The target is a bacterial iron-sulfur cluster assembly protein.

Target sequence: MVDRESLNEIEKQVFDRVITVRDPEFGQTIGSRGLIDEVRVEGDTAYVTYHLTVPFCPDVFALYIGGEIRKKALEVPGIEKAVVRVSGHIHAEALNQKLQEGGG

Starting binder sequence: QRYVIVGLLEELSTLPEEEADEYFDYQIELLEDKGFAVEDYDERFSFEYDGETYEVVRLASFVNHGGERWYLGVVVKDDRIYLALLEPEN

In silico complex, binder last:
Amino acid sequence: MVDRESLNEIEKQVFDRVITVRDPEFGQTIGSRGLIDEVRVEGDTAYVTYHLTVPFCPDVFALYIGGEIRKKALEVPGIEKAVVRVSGHIHAEALNQKLQEGGG
Amino acid sequence: QRYVIVGLLEELSTLPEEEADEYFDYQIELLEDKGFAVEDYDERFSFEYDGETYEVVRLASFVNHGGERWYLGVVVKDDRIYLALLEPEN
């Protein structure tokens, strides 16, 4: 779980955007569920790692959430790229490959 | 019924149509294994969204734990195949 107060100014902006993504399984935001594990900005690139409520959640939920995180991160002025990674999922390797192919 | 594209989840264009069907069946199985009741519709149609034409070749839905209905499909745009989330417009 991310400690928001440890983030720098642009990382806080990324965090505040990405926590608004809704979880398609539960209908609550991923911020309210504590699903964001890391937010880091280097240059114009945001790095965001998230997990799901259980390691065997359907792949479509992971793909949706990851794609929405990317869109939200790219809304932050100064962010031109987003690298989004799911952790703790039984299909994490395959999902992360798919998430990176959508992002560049 | 008109739909909007909520998101393109994954490009499947390197798969033959039969393998894309099997992949979609697998996604339905994952949802069912998680306890969702999945409705698999016997519909094929086209619609326009954001200036693009989409052909729906698979469509399914489920109700999430918040009581909201979500639609999952296989769509074709510009001869490319995608796994997608959709919403009905009206």

Every structure and binding outcome here is predicted, and none has been measured.

The first step changes the binder's Y to W at position 23 and H to R at position 65, which is expected to weaken binding. Y23 hydrogen bonds to target K98, whereas tryptophan lacks the hydroxyl and only grazes it. In its loop, R65 keeps histidine's contacts with target E25 and F26 and adds a salt bridge to E25. The lost bond may outweigh that gain, but neither mutation is tested alone. The starting design remains the baseline.

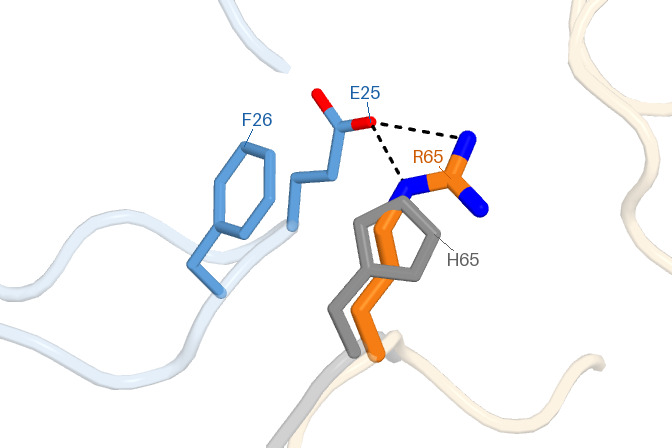
H to R at position 65 beside target E25 and F26, with the old side chain gray, the new one orange and target residues blue. Here and below, any dashes link polar atoms that lie close in one sampled model; the text goes by what most predictions agree on, which may be fewer bonds.

Substituting L to Q at position 9, E to A at position 68 and L to F at position 85 sharply reduces predicted affinity. No reliable pose emerges, so only the old contacts offer clues. L9 lies against target V60, L63 and Y64, a hydrophobic patch that probably suits polar glutamine poorly. Binder L85 also touches that tyrosine, and alanine cannot keep the salt bridge from binder E68 to target R22.

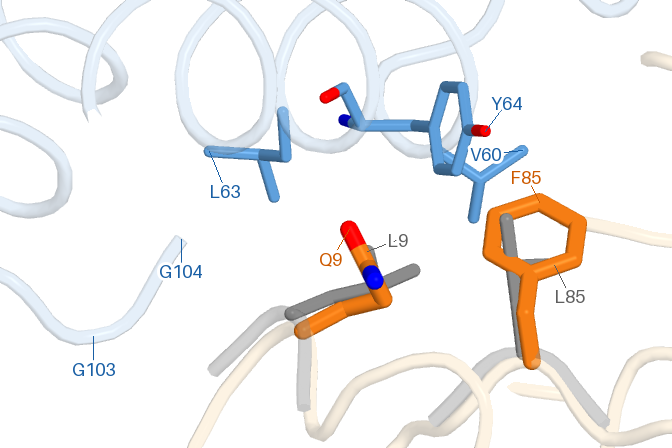
L to Q at position 9 and L to F at position 85, with target V60, L63 and Y64.

Changing V to L at position 6 and E to D at position 10 leaves the binder about as potent in the prediction. Position 6 only brushes the target with either residue, and the shorter aspartate still pairs with target K98, although binder Y23 loses its hydrogen bond to that lysine. Neither mutation is kept.

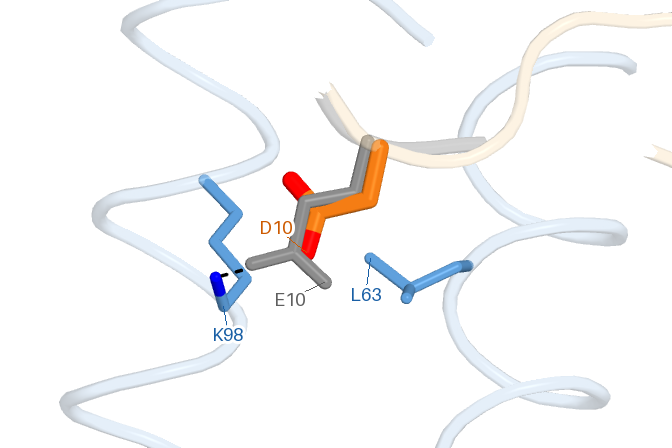
E to D at position 10, with target L63 and K98.

Carrying Y to H at position 49 and S to A at position 61, the binder is predicted to bind better than the baseline. Neither strand position has a steady target contact before or after. Elsewhere, binder V6 settles against target Y64 while binder W70 leaves it. The contacts do not explain the gain, which might reflect a small adjustment of the sheet. Both mutations enter the baseline.

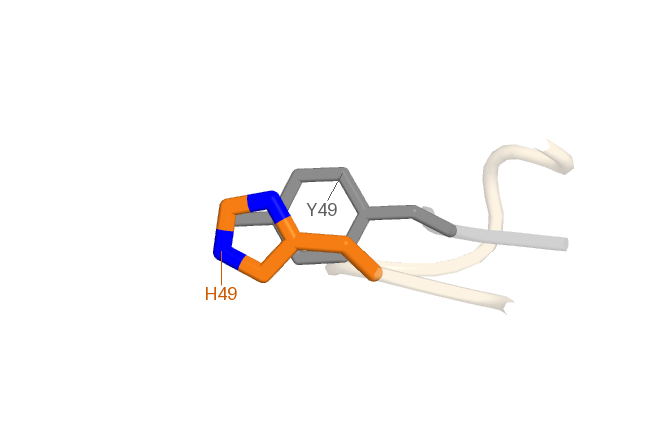
Y to H at position 49, with no target residue near enough to draw.

Next, G to D at position 7, E to Y at position 10 and F to G at position 62 are expected to weaken binding greatly. The complex cannot be modelled with confidence. Tyrosine lacks the charge that pairs E10 with target K98, and glycine removes the ring that F62 sets against target F61. Position 7 has no steady contact in the baseline, though an aspartate could disturb its strand.

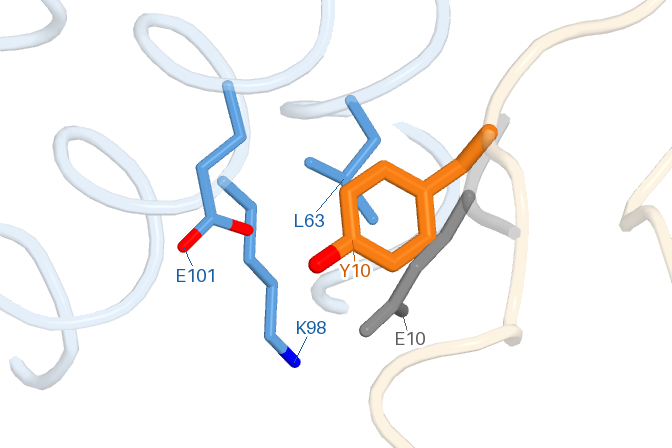
E to Y at position 10, laid onto the baseline pose beside target L63, K98 and E101.

The substitutions D to R at position 21 and D to G at position 78 reduce computed affinity. One sits in the helix and the other in a loop, and neither engages the target before or after, so the contacts leave this loss unexplained.

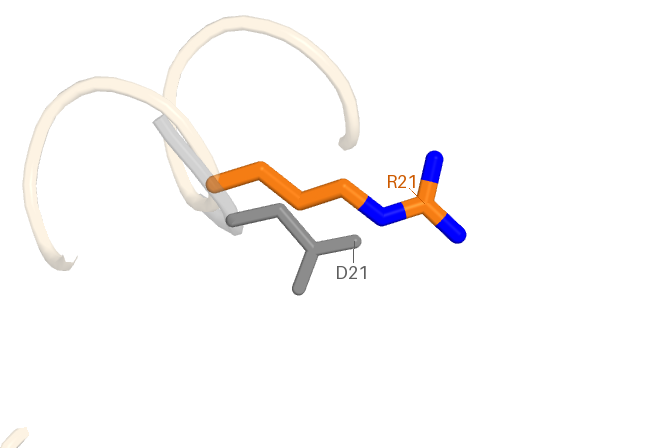
D to R at position 21, with no target residue within drawing distance.

Together, E to D at position 10, Y to L at position 26 and K to R at position 34 render the modelled binder less potent. D10 and R34 preserve the salt bridges to target K98 and E25, respectively. However, position 26 loses its light touch on target H91, Y23 its hydrogen bond to target K98, and L30 its contact with target D59. These small losses may add up.

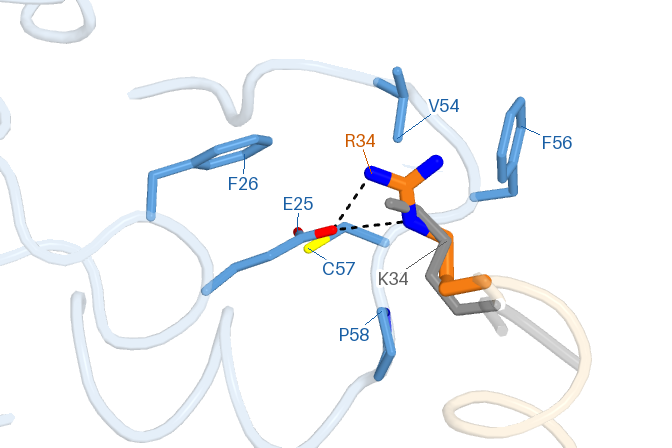
K to R at position 34, with target E25, F56 and P58.

With L to I at position 9, L to I at position 31 and K to R at position 34, the binder is expected to bind better than the baseline. The isoleucines keep the leucines' partners: target V60, L63 and Y64 for I9, and target P58 and F61 for I31. R34 holds its salt bridge and now also rests against target E25 and V54. Binder Q27 gains a hydrogen bond to the backbone of target V60, and W70 gains contacts with target R22 and Y64, while F36 leaves target F61. Since R34 also appeared in the previous, unfavorable step, any benefit from it may depend on its neighbors. All three mutations join the baseline.

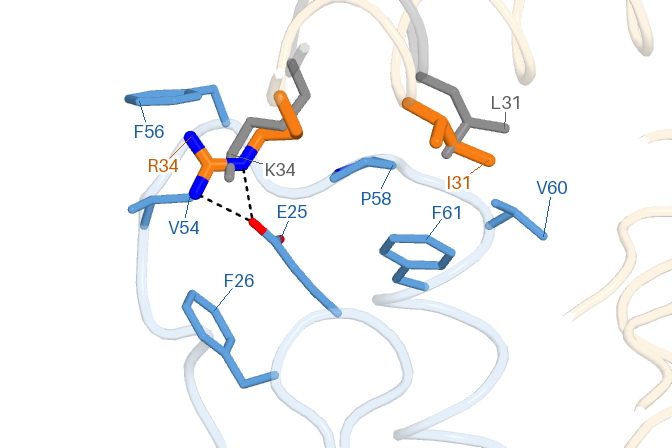
K to R at position 34 and L to I at position 31, with target E25, V54, F56, P58 and F61.

Mutating Q to L at position 27 and N to R at position 64 is expected to weaken binding severely, and no dependable pose is found. Q27 and N64 hydrogen bond to the target backbone at V60 and P24, respectively. Leucine's side chain cannot make such a bond, and arginine is probably too long to stand in for asparagine.

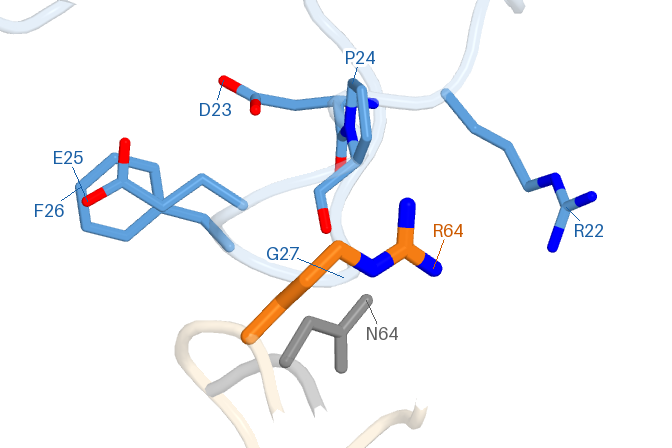
N to R at position 64, laid onto the baseline pose near target P24, E25 and F26.

Substituting L to N at position 8, H to R at position 65 and V to E at position 76 lowers predicted affinity. R65 again adds a salt bridge to target E25, but I9 loses target Y64, and the baseline's salt bridge between binder E87 and target R22 disappears. L8 and V76 have no steady target contact, so making these strand residues polar may instead unsettle the fold.

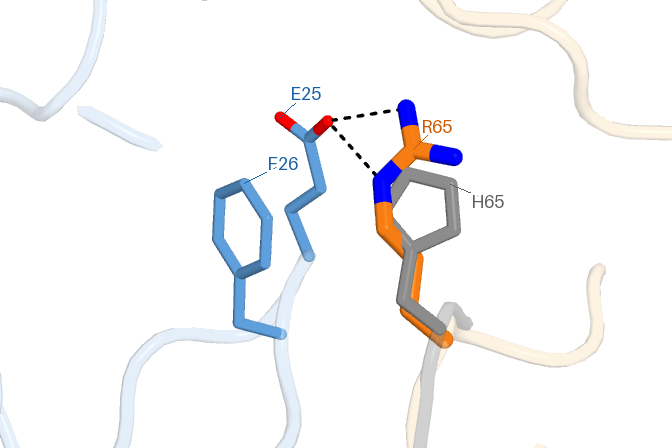
H to R at position 65, with target E25 and F26.

The mutations R to A at position 34, N to R at position 64 and L to I at position 85 render the binder far less potent in the prediction. Alanine retains only target P58, giving up E25, V54 and F56. R64 touches target E25 but loses the backbone hydrogen bond, and binder Q27 loses its own as well. I85 still meets target Y64, so the other two mutations are the likelier causes.

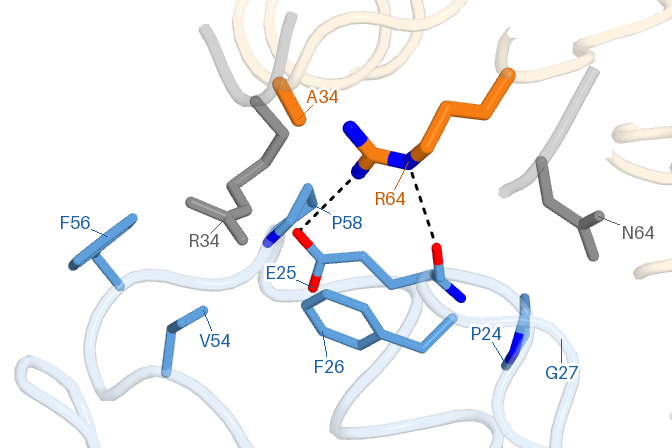
N to R at position 64 and R to A at position 34, with target P24, E25, V54, F56 and P58.

Carrying I to Y at position 9 and F to R at position 36, the binder is computed to bind much worse than the baseline. Y9 keeps target L63 and Y64 but loses V60, suggesting that a ring fits this patch less well than an aliphatic side chain. R36 gives up phenylalanine's contact with target E25, despite having the complementary charge. Binder E87 again loses target R22.

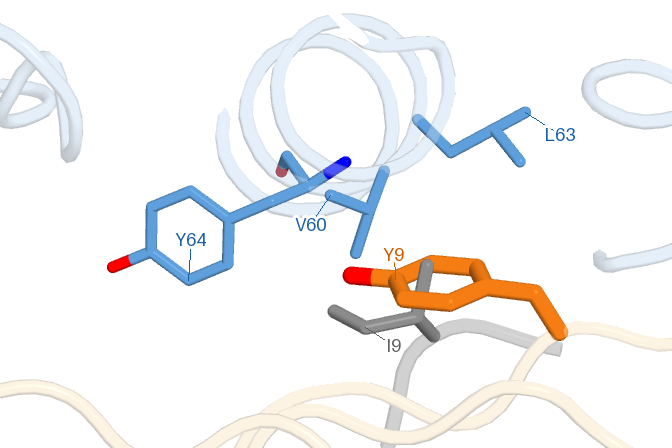
I to Y at position 9, with target V60, L63 and Y64.

Changing I to E at position 31, R to I at position 34 and F to Q at position 36 is expected to weaken binding markedly. E31 trades hydrophobic contact with target P58 and F61 for a probably repulsive approach to target E25. That same glutamate loses its salt bridge to position 34 and its contact with position 36, so all three mutations plausibly worsen its surroundings.

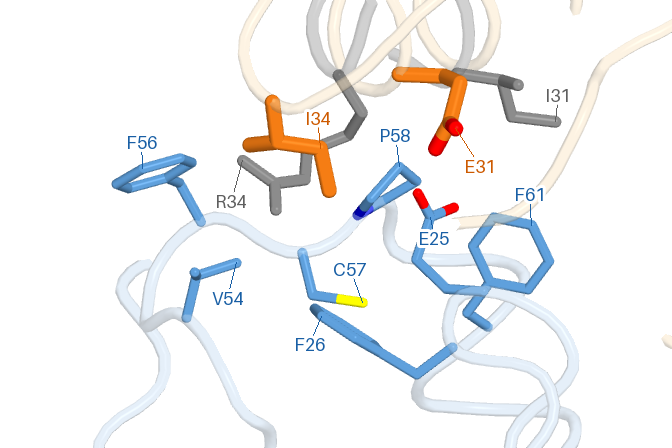
R to I at position 34 and I to E at position 31, with target E25, F56, P58 and F61.

The substitutions E to S at position 10, L to Y at position 30 and F to W at position 62 greatly reduce modelled affinity. Serine offers target K98 a hydrogen bond in place of a salt bridge, and binder Y23 loses its bond to that lysine. Y30 keeps target P58 but drops D59, while W62 still meets target F61. The larger rings gain no new partners.

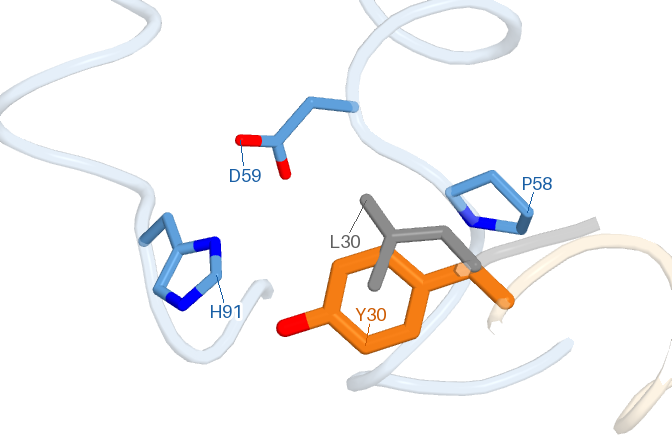
L to Y at position 30, with target P58, D59 and H91.

Together, F to D at position 62, H to Y at position 65 and L to Y at position 83 are predicted to make the binder much less potent. Its placement is uncertain. Aspartate would put a charge where F62 meets target F61, and tyrosine might crowd the spot where L83 meets target V60. H65 bonds to target E25 backbone to backbone, so the effect of changing its side chain is harder to judge.

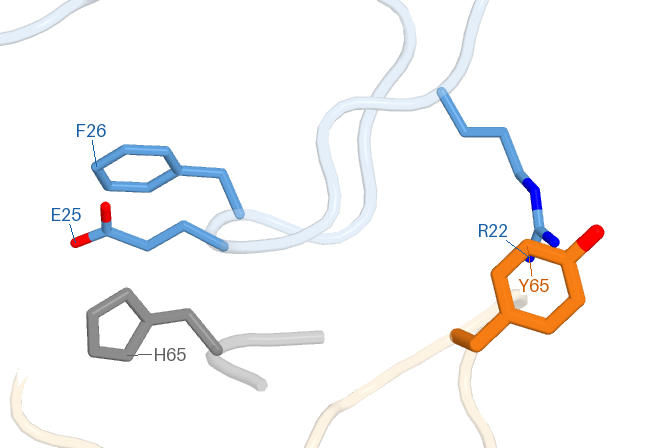
H to Y at position 65, laid onto the baseline pose beside target R22, E25 and F26.

With L to I at position 30 and L to Y at position 85, the binder is predicted to bind far worse than the baseline. I30 loses target D59, while Y85 keeps target Y64. Along the binder's helix, Q27 loses its bond to target V60, I31 loses target P58 and R34 loses target V54. The helix may have shifted, and a new backbone hydrogen bond from binder G66 to target F26 apparently does not compensate.

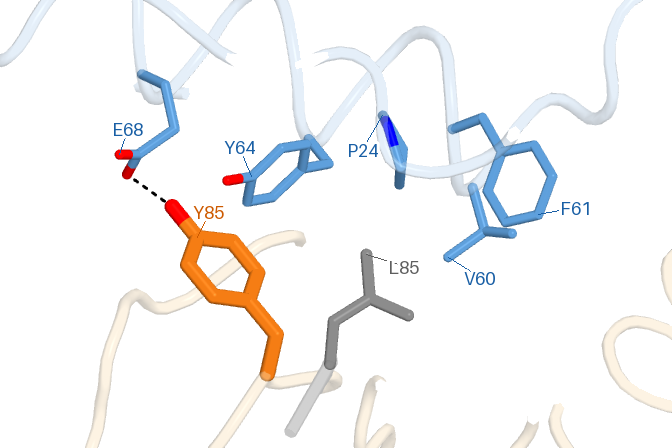
L to Y at position 85, with target P24, V60, F61 and Y64.

The best design comes from the eighth step and is predicted to bind far better than the start, with a confidently modelled interface. It carries L to I at positions 9 and 31, K to R at position 34, Y to H at position 49 and S to A at position 61.

Final binder sequence: QRYVIVGLIEELSTLPEEEADEYFDYQIELIEDRGFAVEDYDERFSFEHDGETYEVVRLAAFVNHGGERWYLGVVVKDDRIYLALLEPEN

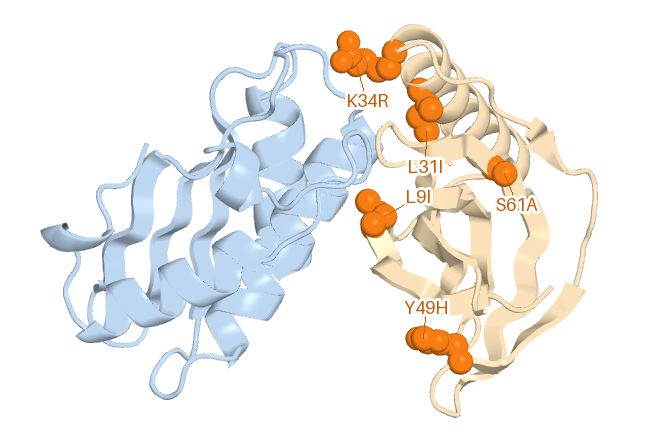
The final complex, with the target pale blue, the binder pale orange and side chains that differ from the start as orange spheres.

For this target, the predictions favor aliphatic side chains at binder positions 9, 30 and 31, covering target P58, V60, F61, L63 and Y64. Binder V6, F62, W70, L72, L83 and L85 complete that hydrophobic face. Around it, they favor a long positive residue at position 34 for target E25, an acid at position 10 and Y23 for target K98, and E87 for target R22. The binder amides Q27 and N64 hold the target backbone, while F36 and H65 rest against target E25.

The predictions disfavor polar or charged residues in the hydrophobic face, an acid near target E25, bulkier rings at positions already packed, and loss of either amide. Because every step combines mutations, these preferences are inferred from groups of changes, and even conservative swaps or positions away from the interface need checking in context.